Client: A phenylalanine on a strand of the target, Leucine-responsive regulatory protein from Pseudomonadota, meets my 83-residue helical minibinder with both its ring and its backbone.

The target is: MMKLDAWDKKILTLLQRNNRLSQREIADRISLSPSAVNRRIAALEDAGVIKGSVSLVDASKVGRPITIMVQVTIENERLDLLEEDKQRFVNCPQVQQVYYVTGDFDFLLVINVRDMAEYDALTRELFFASGNIKSFRTIVSMQNAKQEMTVIIE

The starting binder is: SKREEKAKKVVKKIRDLLEKALKQKKFSEEEKFKVRKRIKELHKEFEEQTGGNAALLKQPPFRKLFIEFLSIAVEIILYLKEN

Consultant: That is target Phe136, in a site built from strands, loops and a helical face. Everything said here about structure and binding is computed, not measured. Each variant is made from and compared with the incumbent, the best design so far.

Client: What do Gly52Pro and Asn53Lys do?

Consultant: Predicted affinity is about the same, so neither is kept. In this binder loop, proline preserves glycine's backbone hydrogen bond to target Phe136 and adds contact with Ser135 and Arg137. Position 53 only grazes the target either way.

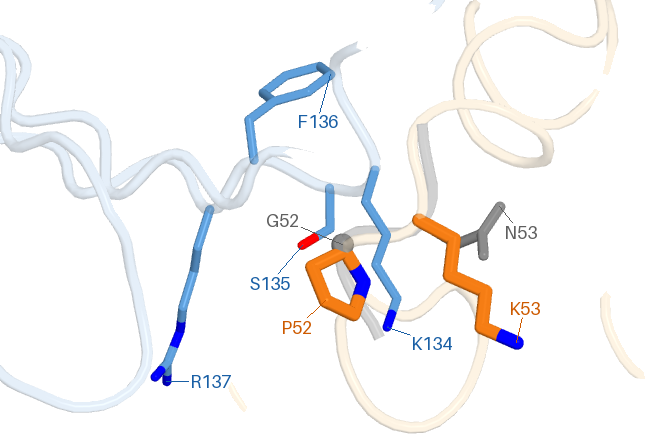
Gly52Pro and Asn53Lys beside target Lys134 to Arg137, with old side chains gray, new ones orange and target residues blue. These views use one predicted model apiece and draw its polar contacts as dashes; the text goes by what most predictions agree on, which may be fewer bonds.

Client: And Glu47Pro, Arg63Val and Phe66Tyr?

Consultant: The set is predicted to be harmful. Originally, Glu47 and Arg63 form salt bridges with target Arg137 and Asp120, while Phe66 rests against target Phe136 and Thr138. The variant cannot be placed reliably. Proline may disrupt helix 2, but no substitution can be blamed individually.

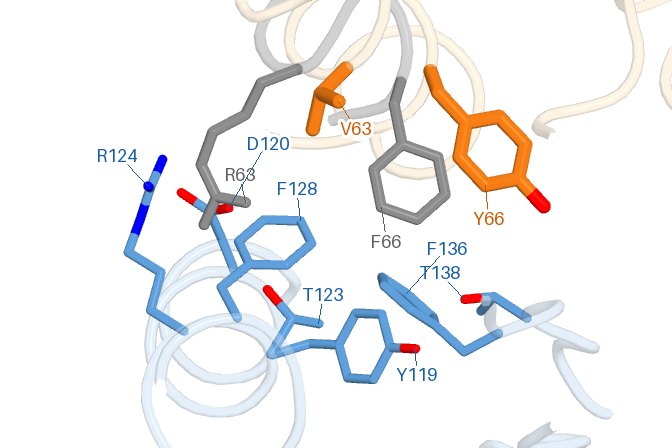
Arg63Val and Phe66Tyr near target Asp120, Phe136 and Thr138.

Client: What about Arg36Tyr in helix 2?

Consultant: It is predicted to be harmless, with no gain to keep. Arginine touches target Met142 and Gln143, tyrosine only Met142, suggesting that the glutamine contact is dispensable.

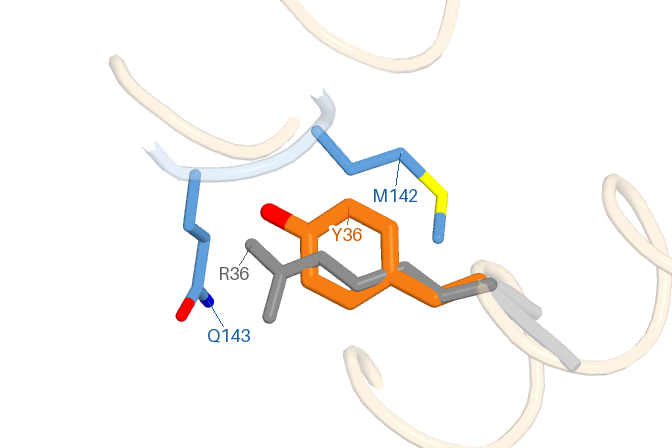
Arg36Tyr with target Met142 and Gln143.

Client: How do Asn53Phe and Arg63Asp fare?

Consultant: Predicted affinity hardly moves, and the incumbent stays. Aspartate gives up arginine's contacts with target Asp120, Thr123, Arg124 and Phe128, and the backbone bonds to target Lys134 and Phe136 also go. Phe53 now meets target Arg137 and binder Ile39 reaches target Met142, which may compensate.

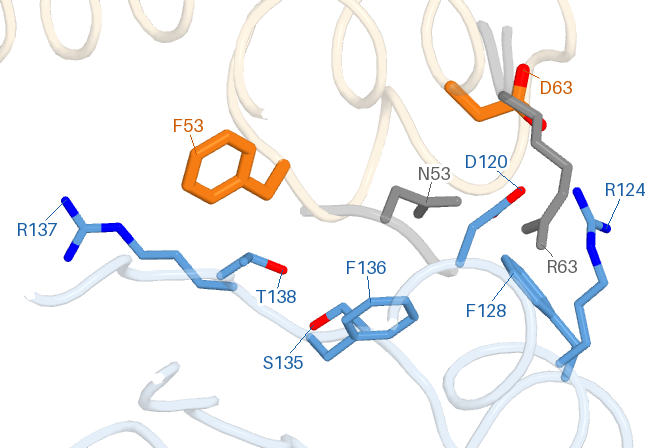
Asn53Phe and Arg63Asp with target Asp120, Phe128 and Arg137.

Client: What happens with Ala54Arg in helix 3?

Consultant: Predicted affinity is lower. Alanine nestles against target Ile133 and Phe136 and bonds to the Lys134 backbone. Arginine touches target Ser135 instead, and binder Gly52 and Phe66 lose their hold on Phe136. A long side chain probably cannot fit so close to the strand.

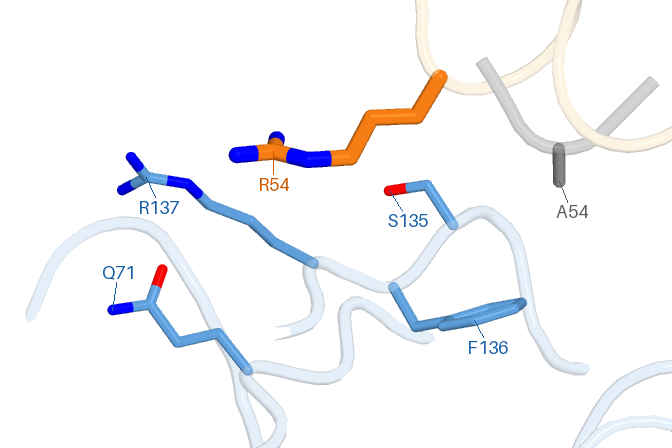
Ala54Arg near target Ser135 and Phe136, with the old binder laid onto the new pose.

Client: And Arg63Tyr in helix 4?

Consultant: Predicted affinity is essentially unchanged, so arginine stays. Tyrosine forfeits the salt bridge but hydrogen-bonds to target Asp120 and Thr123 and lies against Phe128 and Phe136. That may offset the backbone bonds lost at binder positions 52 and 54.

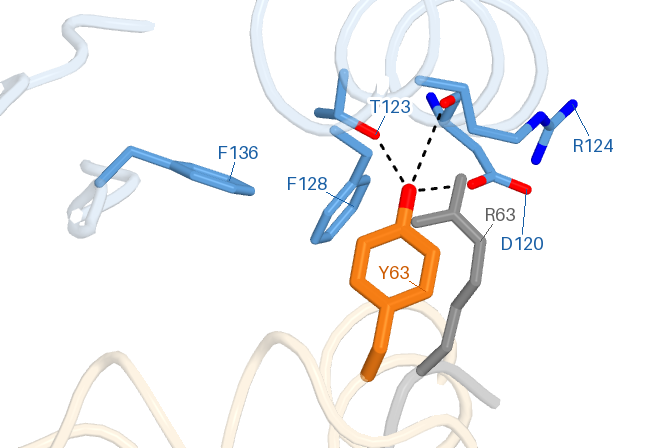
Arg63Tyr among target Asp120, Thr123, Phe128 and Phe136.

Client: What does Leu70Lys do in that helix?

Consultant: It is predicted to be harmful. Leucine sits against target Met116, Tyr119 and Thr138, whereas the lysine variant has no dependable placement. Burying a charge on this largely nonpolar patch is a plausible cost.

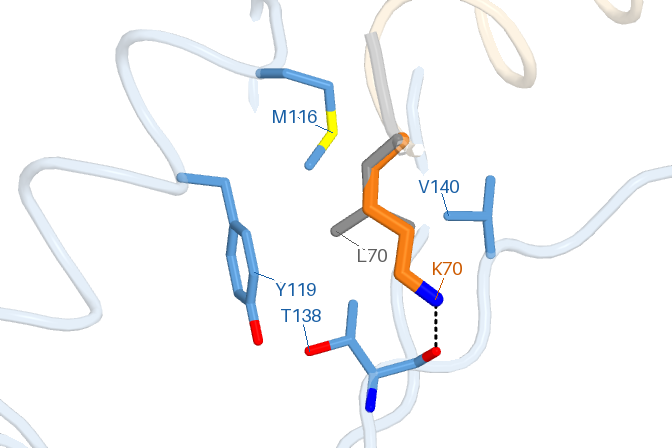
Leu70Lys with target Met116, Tyr119 and Thr138.

Client: How about Gly52Asn?

Consultant: Predicted affinity is higher, making this the incumbent. Asparagine retains the backbone bond to target Phe136 and adds packing against Arg137, while binder Ile39 gains target Met142. The extra contact may help, though proline also reaches Arg137 in its paired variant without benefit.

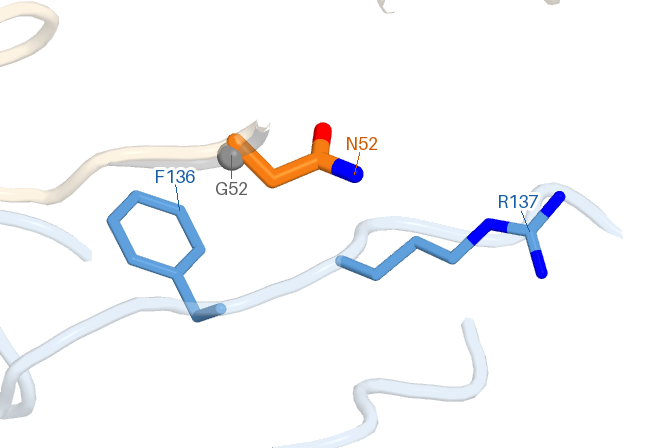
Gly52Asn beside target Phe136 and Arg137.

Client: What of Thr50Val, Asn52Gly and Phe66Tyr?

Consultant: Predicted affinity is far lower. Glycine surrenders the target Arg137 contact, and Tyr66 trades packing on target Tyr119 for a hydrogen bond to Thr138. Binder Ile39 and Ala54 lose packing too, while position 50 has no lasting contact either way. Undoing Asn52 probably contributes, but the effects are entangled.

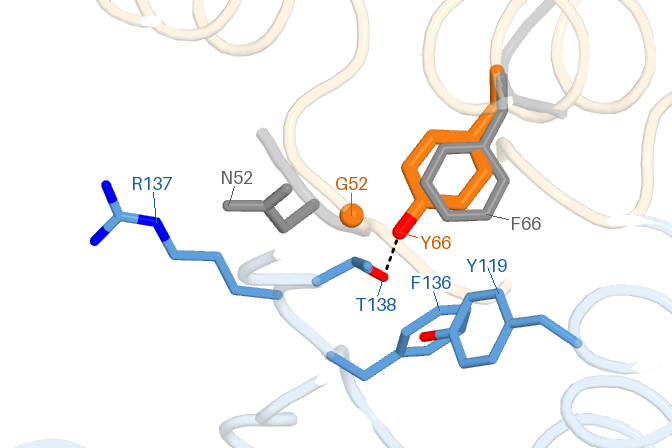
Asn52Gly and Phe66Tyr with target Tyr119, Phe136, Arg137 and Thr138.

Client: And Lys58Ala, Ser71Ala and Leu78Gln?

Consultant: Together they are predicted to be helpful, and all are carried forward. Positions 58 and 71 still touch target Phe128 and Met116, respectively. Gln78 newly brushes target Pro65 and Ile66, and binder Arg36 leaves target Gln143. Alanine may suit those nonpolar neighbours, but the contacts do not clearly explain the gain.

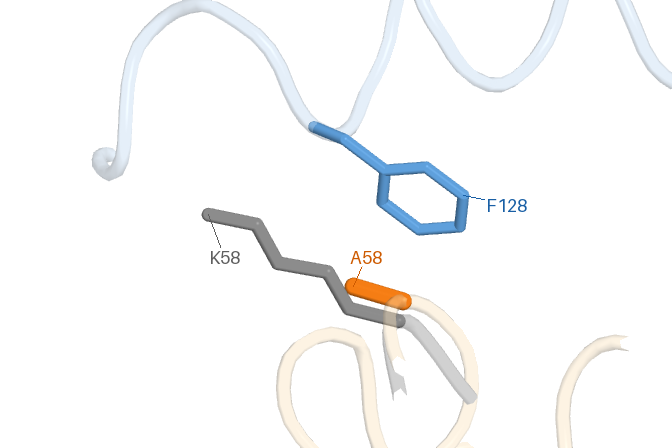
Lys58Ala beside target Phe128.

Client: What does Ala58Leu do in helix 3?

Consultant: It lowers predicted affinity. Both side chains meet target Phe128, but binder Leu70 loses target Tyr119 as Arg63 gains a hydrogen bond to target Thr123. The branched leucine may nudge the binder into a poorer fit.

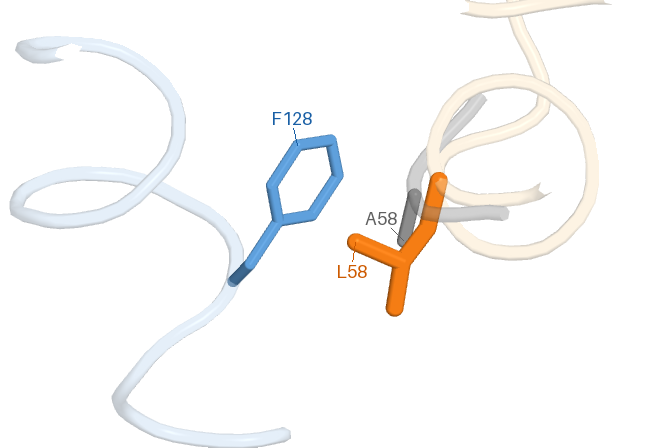
Ala58Leu beside target Phe128.

Client: And Glu47Ala in helix 2?

Consultant: That is predicted to be very harmful. Glutamate lies against target Arg137 and pairs with its positive charge, while alanine makes no lasting contact. As a lone substitution, it points to an important salt bridge.

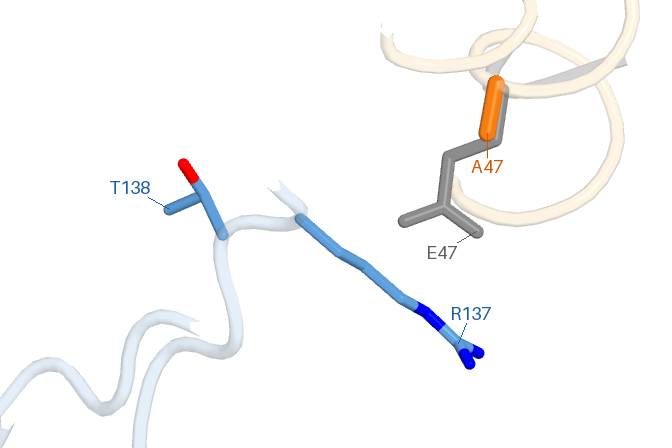
Glu47Ala near target Arg137 and Thr138.

Client: How do Lys9Glu and Phe66His fare?

Consultant: Predicted affinity is higher, and both join the incumbent. Position 9, in helix 1, stays off the interface. Histidine keeps target Phe136 but drops phenylalanine's contacts with Tyr119 and Thr138. These contacts do not explain the improvement, and neither substitution earns the credit alone.

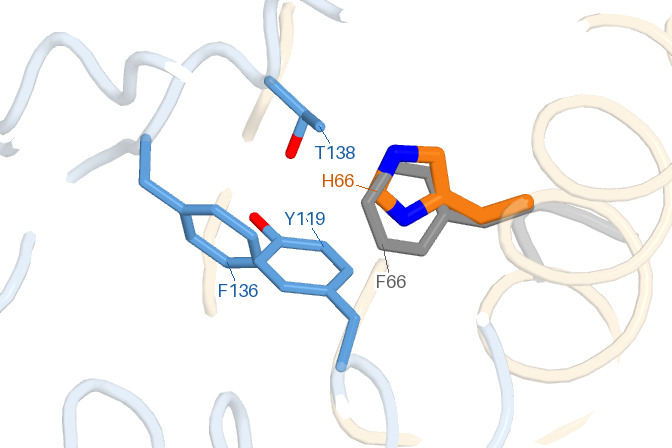
Phe66His with target Tyr119, Phe136 and Thr138.

Client: What about Ile67His with Leu70Thr?

Consultant: Predicted affinity is much lower. Position 67 shifts from target Asp120 to Met116, and Thr70 keeps Met116 but loses Tyr119 and Thr138. Binder His66 also leaves target Phe136, although binder His43 and Ile77 gain contacts. Small, polar threonine may underfill leucine's place, but His67 could share the blame.

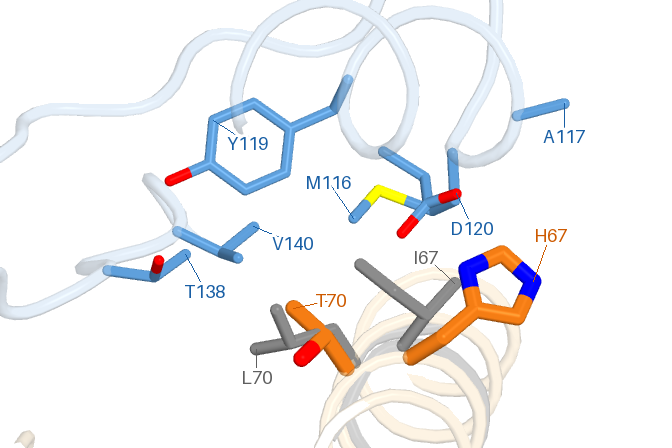
Ile67His and Leu70Thr with target Met116, Tyr119, Asp120 and Thr138.

Client: And Asn52Tyr with Leu57Gln?

Consultant: The pair is predicted to be harmful. Tyr52 keeps the backbone bond and target Arg137 contact but no longer packs against Phe136. Gln57 retains leucine's partners, target Phe128 and Phe136, and adds a bond to the latter's backbone. Losing the binder's Glu47 salt bridge and His66 packing may outweigh that addition.

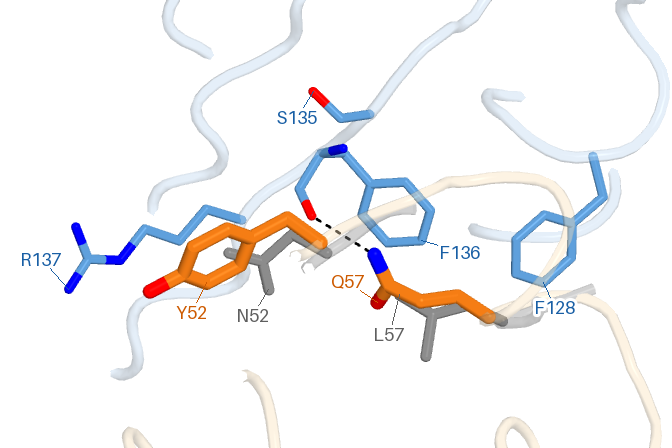
Asn52Tyr and Leu57Gln with target Phe128, Phe136 and Arg137.

Client: What do Lys40Phe, Leu57Ile and Lys81Arg do?

Consultant: They lower predicted affinity, so the incumbent stands. Position 40 loses target Met142, and Ile57 keeps target Phe136 but misses Phe128. Position 81 only skims the target before and after. Either loss of packing could be responsible.

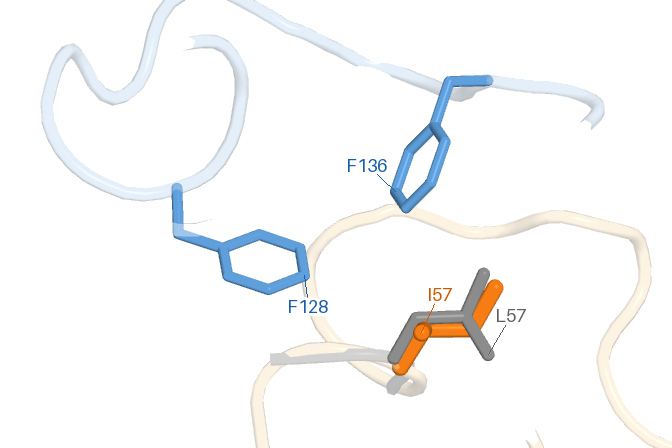
Leu57Ile with target Phe128 and Phe136.

Client: Which design is best overall?

Consultant: The one carrying Lys9Glu, Gly52Asn, Lys58Ala, Phe66His, Ser71Ala and Leu78Gln. Its predicted affinity is far higher than the starting binder's, and its interface is modelled with confidence.

Its sequence is: SKREEKAKEVVKKIRDLLEKALKQKKFSEEEKFKVRKRIKELHKEFEEQTGNNAALLAQPPFRKLHIEFLAIAVEIIQYLKEN

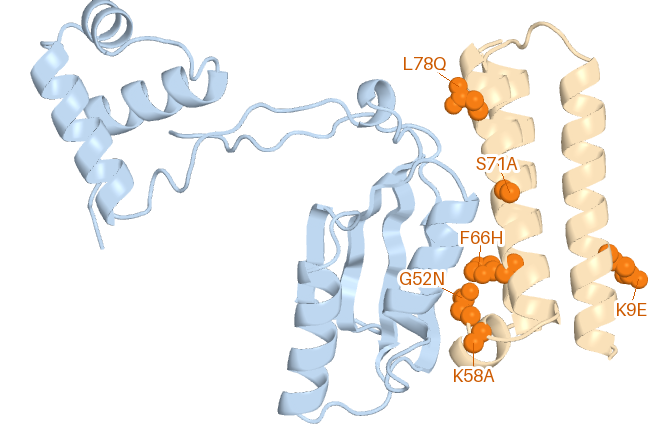
The final complex, with the target pale blue, the binder pale orange and side chains that differ from the start as orange spheres.

Client: So what does this target want from a binder?

Consultant: Along the target's strand, the predictions favor glutamate at binder position 47 to pair with Arg137, asparagine at 52 against Phe136, and a small alanine at 54 beside the Lys134 backbone.

They also favor nonpolar cover, with binder Leu57 spanning target Phe128 and Phe136, and binder Leu70 spanning target Met116, Tyr119 and Thr138. Binder Val74 and Ile77 extend that cover toward target Val140 and Met142, though neither is varied. Alanine suits 58 better than leucine, while His66 and Ala71 have support only in combinations. Positions 36 and 63 tolerate change.

The predictions argue against removing the acid at 47, putting a long, charged residue at 54 or placing a charge at 70. Thr70 and Tyr66 are also suspect, since they appear only in combinations predicted to be harmful. An added hydrogen bond is no assurance of higher predicted affinity when existing packing or charge pairing goes with it.